Replacing residues in a minibinder against a Streptomyces subtilisin inhibitor domain

The target is a subtilisin inhibitor domain-containing protein from Streptomyces.

Target sequence: MKRTLAHPLAAATLVGLALTGTATAAPGPGDSTATAPKPPTRLHLTVTDSAGVAKDVFLGCRPTGGNHPDAALACDALHDAGGDFDKLKGDPDAICTTEYDPVTAKAEGTYNEVPVSWEKEFGNACELNARTTPVFAF

The site centres on a target helix bearing Ala72, Leu73, Cys75, Asp76, Ala77, His79 and Asp80. Loops flank it, with Arg62, Thr64 and Asp70 on one side and Gly90 to Ile95, including Asp91 and Asp93, on the other. The starting binder has 66 residues and faces the site with two helices joined by a loop.

Starting binder sequence: NLFHRIERALVSAIKTTKMMIRILRRYLDENEDDEDYEEYEEMRPMLRIRLRILKRMLRMLRAAAQ

Co-folded model of the target and the binder:
Amino acid sequence: MKRTLAHPLAAATLVGLALTGTATAAPGPGDSTATAPKPPTRLHLTVTDSAGVAKDVFLGCRPTGGNHPDAALACDALHDAGGDFDKLKGDPDAICTTEYDPVTAKAEGTYNEVPVSWEKEFGNACELNARTTPVFAF
Amino acid sequence: NLFHRIERALVSAIKTTKMMIRILRRYLDENEDDEDYEEYEEMRPMLRIRLRILKRMLRMLRAAAQ
């Protein structure tokens, strides 16, 4: 277990979080950040609307990467769901109509090196967002 | 006017909170073996709660202006 130190100082500022509480500095101002090895989570995420128009992004986690517009938040959400796309929390405050304008979300790749092949249709884009944001919010 | 100042402040606070989440995630990604990793990882849900609250406040502010 590498989490043996009580380090309350690190909670003082989030901007300084990576710089104050560890032996390894976060990307330092004067040093190149080492780029990570291939992330164990590598996902191709696709949303297809009722007209068949698709949007897609690539999402990497550990380290965070890809071209997802909110990759860090998406990785956090997926981690909280344990990699189970059906357990994504989304936006619990969302209010959606019952309009039927189906959209299909698809995830292909790996989660922590375990193959993922998931696909689900939602009644409309609001419902997709309510159940999956920010993972499929692109 | 006051509405627009409050709206811009909430938008700015949301952007700042997303930046904090991104910085914390980068630290966690680069320091998986750090002795303090779990302590910093525990801050992650606090930031996500803050972001949710700020987004709710902005949604309510905009709805009230309708």

All structures and binding outcomes here are computed predictions, with no measurements behind them. Each round modifies the current lead, initially the starting binder, and is judged against it.

1. Q: Do Arg25His and Glu32Trp together leave predicted binding unchanged? A: No, it falls sharply. In the current lead, Arg25 in the first helix rests on target Ala72 and forms a salt bridge with Asp76, while the loop's Glu32 pairs with target Arg62. Histidine is shorter and mostly neutral, and tryptophan is uncharged, so both charge pairs are probably lost. The variant has no reliable placement on the target, and neither replacement can be blamed individually.

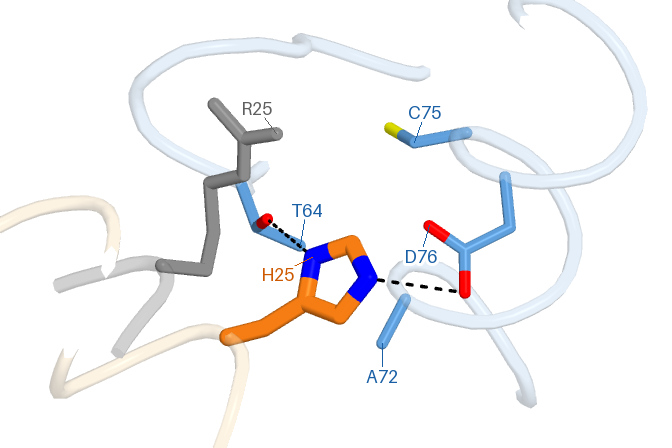
Arg25His near target Thr64, Ala72, Cys75 and Asp76, with the old side chain gray, the new one orange and target residues blue. Only one of the repeated predictions is pictured each time, with dashes for its possible hydrogen bonds; a bond that most other predictions lack is treated as absent in the text.

2. Q: Is complex formation predicted to be favoured or disfavoured by Asp29Glu with Tyr40Leu? A: Strongly disfavoured. Asp29, in the first helix, touches target Pro63 and hydrogen-bonds to Thr64, including its backbone. Glutamate keeps the charge but may overreach those partners. Tyr40, in the second helix, has no lasting target contact, though it could support the fold. The model finds no convincing complex to distinguish these explanations.

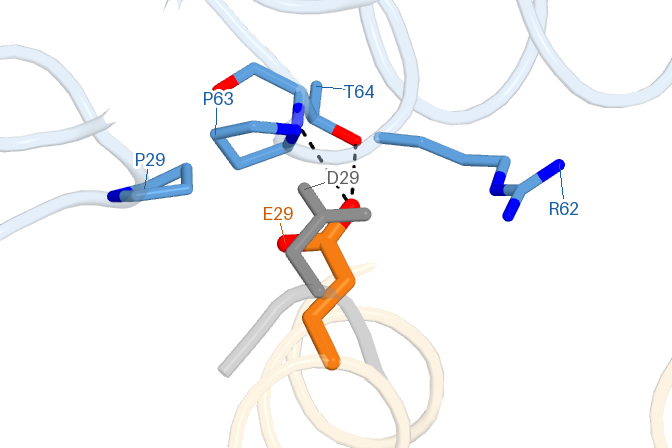
Asp29Glu near target Arg62, Pro63 and Thr64.

3. Q: Would dropping the variant with Lys55Arg and Arg59His mean missing a better binder? A: Yes, it is predicted to bind far better and becomes the current lead. Both positions lie in the second helix. Arg59 has only a salt bridge to target Asp91, whereas His59 hydrogen-bonds to Asp91 and nestles against it, Asp93 and Ala94. The compact ring seems to suit this loop. Arg55 grazes target Gly90 and Asp91, where lysine has no regular partner. The binder shifts, bringing Ile21 and Arg48 new contacts with target Asp76 but taking Arg52 off Pro92. This round alone cannot divide the credit.

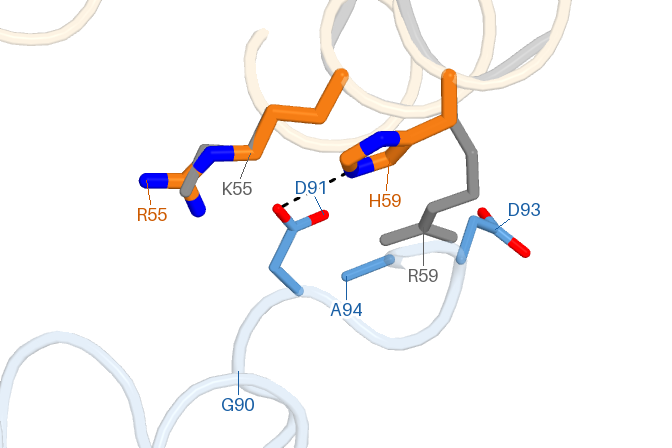
Arg59His and Lys55Arg near target Gly90, Asp91, Asp93 and Ala94.

4. Q: If the current lead acquires Arg26Glu and Arg52Met, which way does predicted binding move? A: Steeply downward. Arg26, in the first helix, has no stable target contact, and Arg52, in the second, only brushes target Lys89. These contacts do little to explain why the variant cannot be placed reliably. Losing positive charge opposite an acidic site may contribute.

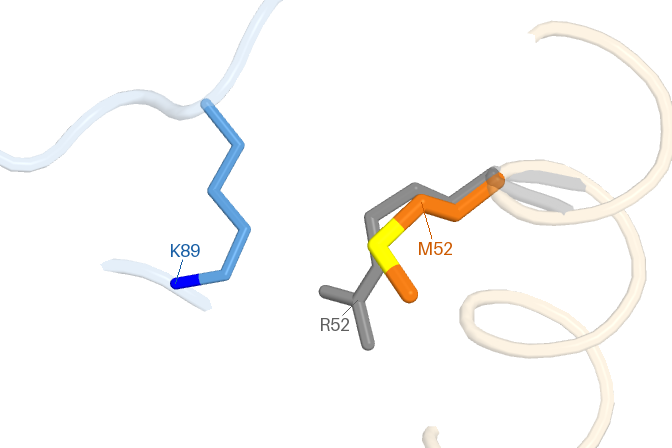
Arg52Met near target Lys89.

5. Q: Is predicted binding the same after Arg44Tyr and Arg55Phe? A: No, it is much weaker. Arg44, in the second helix, lies against target Asp76 and His79 and forms a salt bridge with Asp76. Tyr44 still touches and hydrogen-bonds to Asp76, but offers no charge. Phe55 loses arginine's light contact with target Gly90 and Asp91, and the binder sits differently. Neutral rings seem poor substitutes near these aspartates.

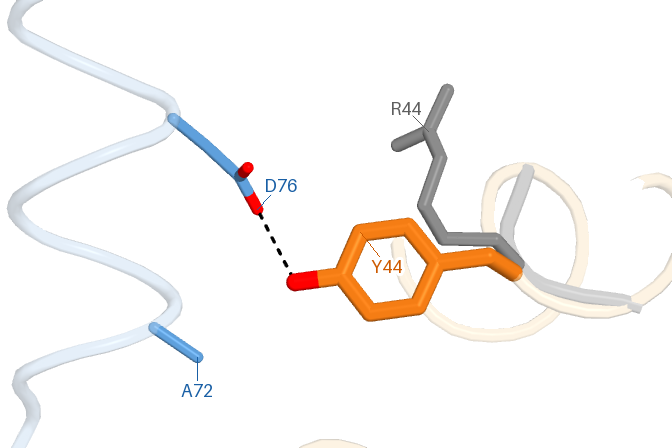
Arg44Tyr near target Ala72 and Asp76.

6. Q: Do Ile21Leu and His59Arg favour or disfavour the modelled complex? A: They disfavour it heavily. Ile21, in the first helix, touches target Leu73 and Asp76, while leucine keeps only Leu73. Arg59 restores the salt bridge to target Asp91 and touches Asp93, but gives up Ala94. Binder Arg48 also loses its salt bridge to target Asp76. A poorer fit at either position could be responsible.

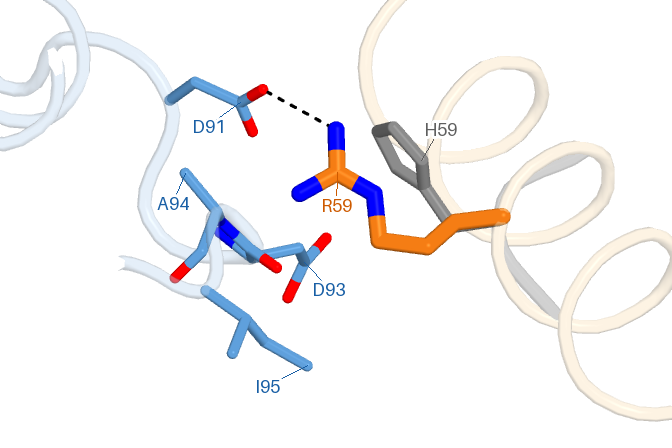
His59Arg near target Asp91, Asp93, Ala94 and Ile95.

7. Q: Would discarding the variant with Arg22Met and Glu32Val cost us a better binder? A: No, predicted binding declines severely. Arg22, in the first helix, pairs with target Asp70 and lies across Ala72 and Leu73, while Glu32 pairs with target Arg62. Methionine might preserve the packing, but neither new residue can form a salt bridge. No dependable binding arrangement emerges.

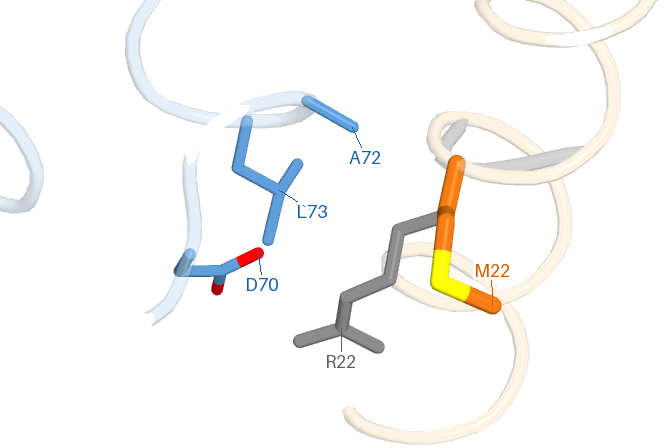
Arg22Met near target Asp70, Ala72 and Leu73.

8. Q: Suppose the current lead takes Arg26Glu alone; where does predicted binding go? A: Far down, with no trustworthy model of the complex. This replacement is therefore enough to cause a loss like that in round 4. Arg26 holds no target residue consistently, so direct contacts do not explain the result.

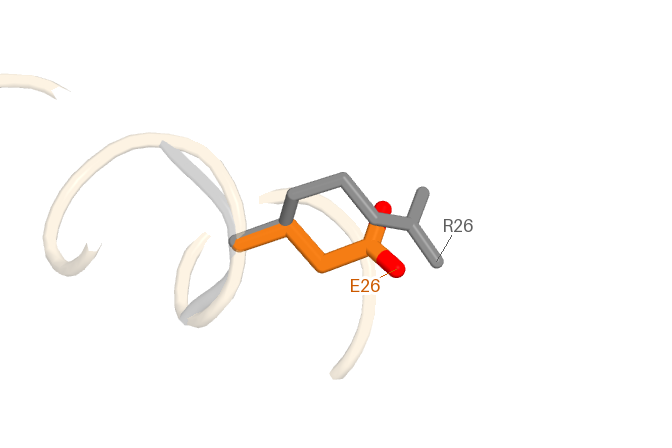
Arg26Glu, with no target residue close enough to be drawn.

9. Q: Does Arg26Glu combined with Pro45Lys leave predicted binding unchanged? A: No, it rises, and this variant becomes the current lead. The binder shifts so that Glu26 touches target Ala72 and Arg25 settles against target Cys75, Asp76 and His79, while binder Asp29 leaves target Pro63 and Thr64. Neither proline nor lysine at position 45 has a sustained target contact, yet Pro45Lys is the only difference from round 8. Removing proline may regularise the second helix, or lysine may restore some positive charge. Whether Glu26 itself helps remains open.

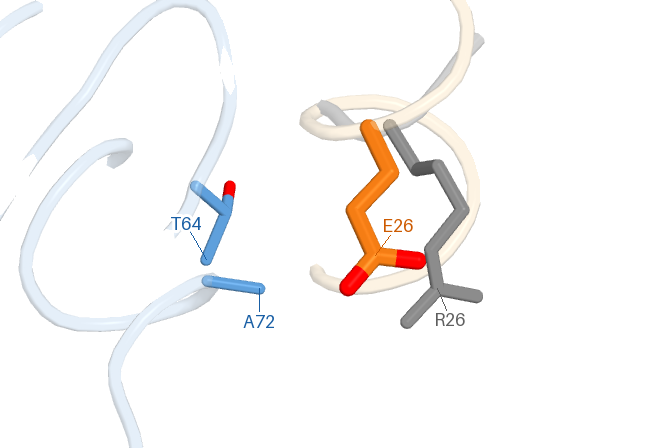
Arg26Glu near target Thr64 and Ala72.

10. Q: Is the modelled complex favoured or disfavoured by Glu26Arg with Arg44Tyr? A: Disfavoured. Position 26 loses its contact with target Ala72. Arg44 bridges target Asp76 and Asp80, whereas Tyr44 reaches only Asp76, by packing and a hydrogen bond. The binder moves, and Arg22 loses its salt bridge to target Asp70. As in round 5, the missing charge at position 44 is a plausible cause, though not an isolated one.

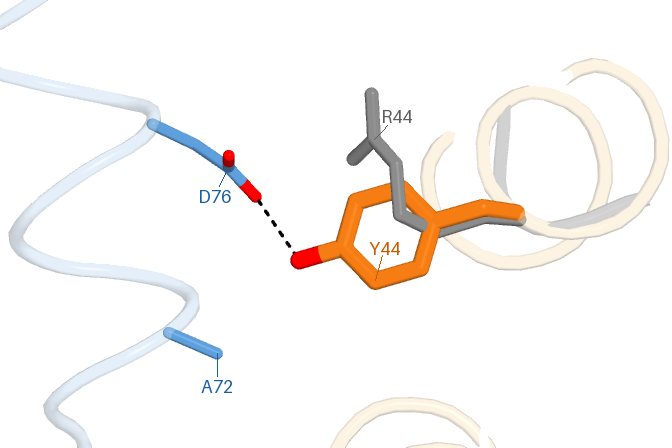
Arg44Tyr near target Ala72 and Asp76.

11. Q: If we pass over Arg25Gln with Asp29Asn, do we miss a better binder? A: No, predicted binding is far weaker. Arg25 lies along target Cys75, Asp76 and His79, with a salt bridge to Asp76, and Asp29 touches target Arg62. The amides can hydrogen-bond, but each removes a charge that complements its target neighbour. That may be why no credible complex appears.

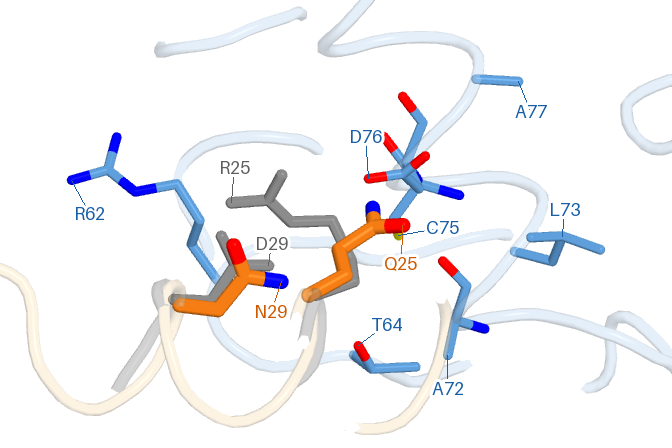
Arg25Gln and Asp29Asn near target Arg62, Thr64, Cys75 and Asp76.

12. Q: Were the current lead to acquire Glu35Trp, which direction would predicted binding take? A: Upward, and this variant becomes the current lead. Neither side chain at this loop position keeps a target contact, so the interface offers no direct explanation. Removing a negative charge or steadying the binder's loop are possibilities.

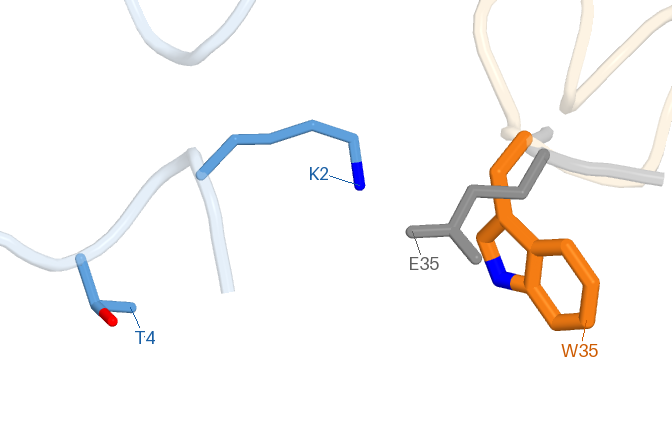
Glu35Trp with target Lys2 and Thr4.

13. Q: Does Arg52Ile leave predicted binding where it is? A: No, it goes down. In the current lead, Arg52 rests on target Pro92 and forms a salt bridge with Asp93. Isoleucine retains the Pro92 contact only. Several contacts elsewhere rearrange, but the simplest inference is that this position benefits from a charged tip as well as a hydrocarbon stem.

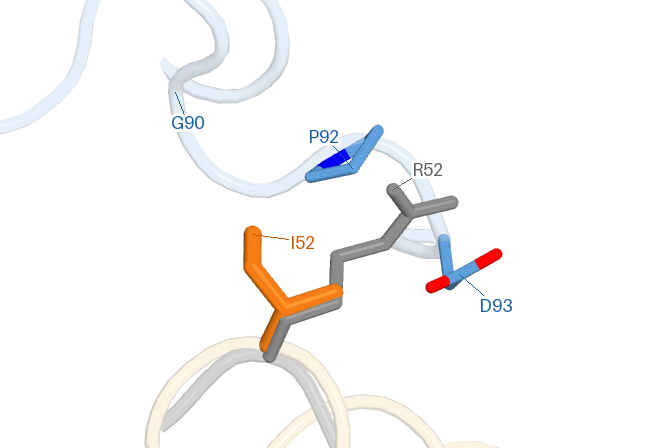
Arg52Ile near target Gly90, Pro92 and Asp93.

14. Q: Do Arg44Asn and His59Leu make predicted complex formation more or less favourable? A: Much less, and the variant has no well-defined position on the target. Asparagine lacks the reach and charge with which Arg44 bridges target Asp76 and Asp80. Leucine's side chain cannot make His59's hydrogen bond to target Asp91. Two separate anchors are probably weakened at once.

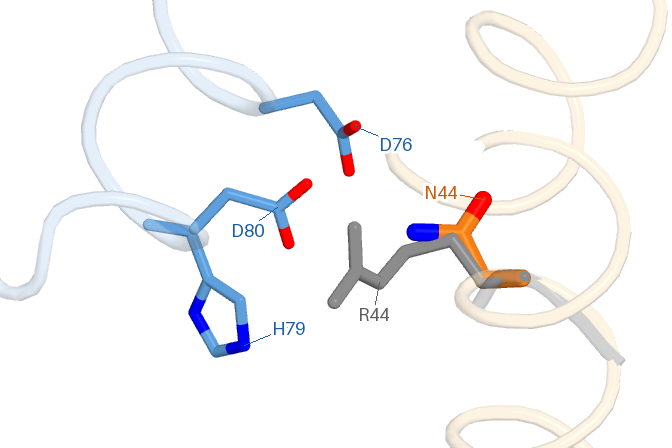
Arg44Asn near target Asp76, His79 and Asp80.

15. Q: Would leaving out the variant with Arg52Met and Arg56His forfeit a better binder? A: No, expected binding drops greatly. Both second-helix arginines form salt bridges with target Asp93. Met52 loses that link and the contact with target Pro92, while His56 still touches Asp93 but trades the salt bridge for a hydrogen bond. The binder shifts, and Arg55 leaves target Asp91. Asp93 appears to prefer positively charged partners.

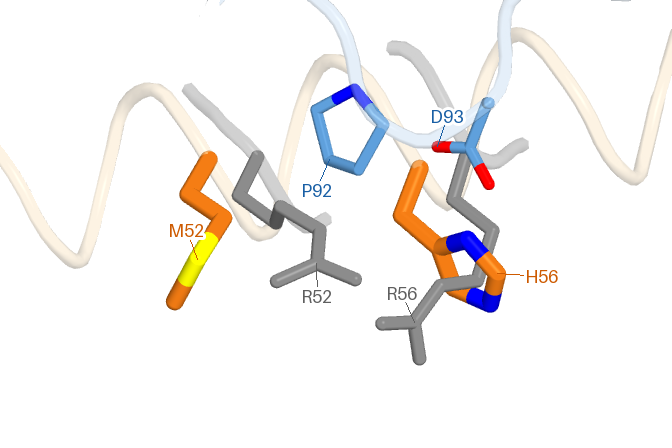
Arg56His and Arg52Met near target Pro92 and Asp93.

16. Q: Imagine the current lead with Glu41Gln; which way does predicted binding move? A: Sharply down, leaving no reliable model of the complex. Glu41, in the second helix, hydrogen-bonds to target His79. Glutamine is similar in size but is a weaker acceptor, so the carboxylate may matter. One hydrogen bond is only a partial explanation for so large a loss.

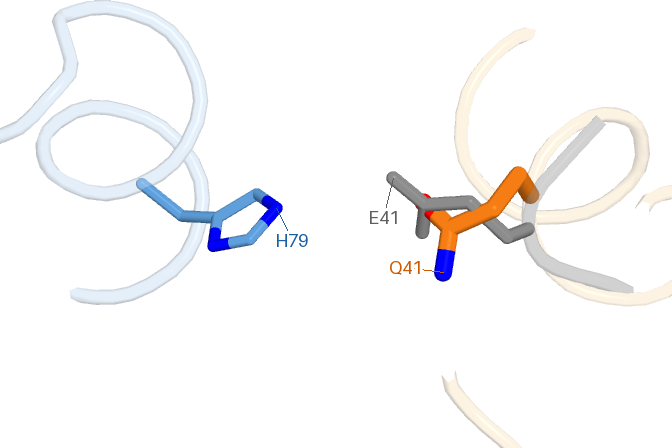
Glu41Gln near target His79.

17. Q: Is predicted binding unaffected by His59Arg alone? A: No, it falls a long way. Arginine forms a salt bridge with target Asp91 and touches Asp93, but loses histidine's packing against Asp91 and Ala94. The binder shifts, breaking its contacts from Glu41 to target His79 and from Arg55 to Asp91. This isolates position 59 and suggests that ring fit matters more here than added charge.

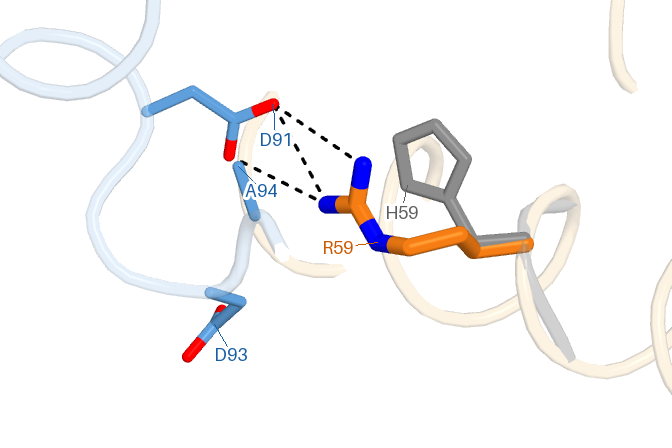
His59Arg near target Asp91, Asp93 and Ala94.

18. Q: Is complex formation predicted to gain or suffer from Arg55Tyr with His59Phe? A: It suffers badly. Arg55 touches target Asp91, and His59 engages Asp91, Asp93 and Ala94, but neither new ring stays in contact with the target. The binder shifts, and Arg22 loses its salt bridge to target Asp70. A ring alone seems insufficient at position 59, since phenylalanine lacks histidine's hydrogen-bonding nitrogens, although Tyr55 may share the blame.

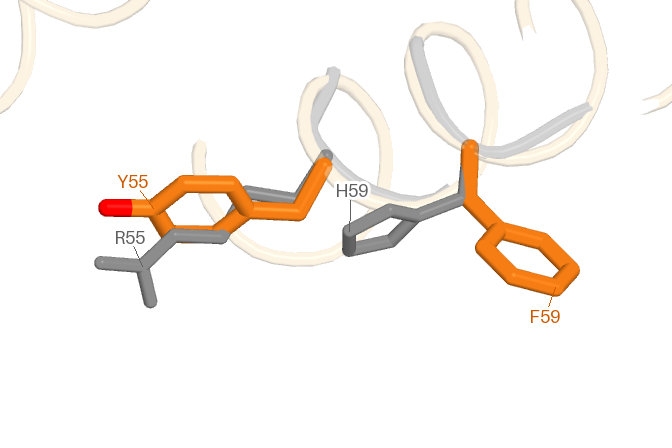
His59Phe and Arg55Tyr, with no target residue close enough to be drawn.

The best design overall comes from round 12 and carries Arg26Glu, Glu35Trp, Pro45Lys, Lys55Arg and Arg59His. It is predicted to bind far better than the starting binder, with a confidently modelled interface.

Final binder sequence: NLFHRIERALVSAIKTTKMMIRILREYLDENEDDWDYEEYEEMRKMLRIRLRILRRMLHMLRAAAQ

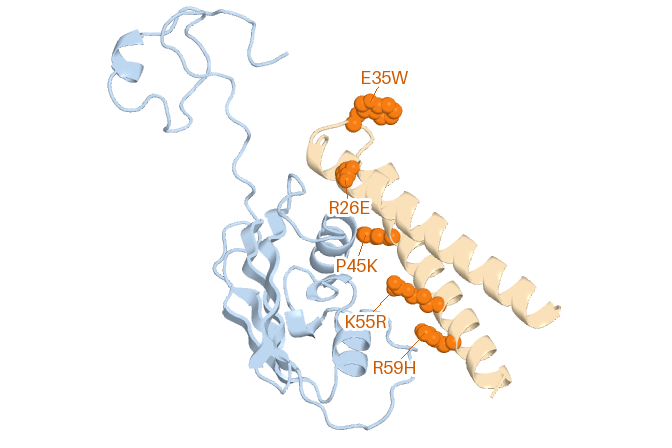
The whole final complex, with the target pale blue, the binder pale orange and side chains that differ from the start as orange spheres.

The predictions favour a binder that meets this target's aspartates with long, positively charged side chains. Binder Arg22 pairs with target Asp70, Arg25 with Asp76, Arg44 and Arg48 with Asp76 and Asp80, and Arg52 and Arg56 with Asp93. Binder Ile21 and Lys18 cover target Leu73, and Arg55 rests on target Asp91. Position 59 favours histidine, a compact polar ring that fits target Asp91, Asp93 and Ala94. Acidic side chains suit binder position 32, opposite target Arg62, and position 41, opposite target His79. Away from direct contact, Trp35 is favoured, as is Lys45 over proline when Glu26 is present.

The predictions argue against neutral replacements for the salt-bridging arginines tested, arginine or hydrophobic residues at position 59, glutamine at position 41, and Glu26 alongside Pro45. The evidence is most direct for positions 26, 35, 41, 45, 52 and 59; the other preferences rest on paired replacements or modelled contacts alone.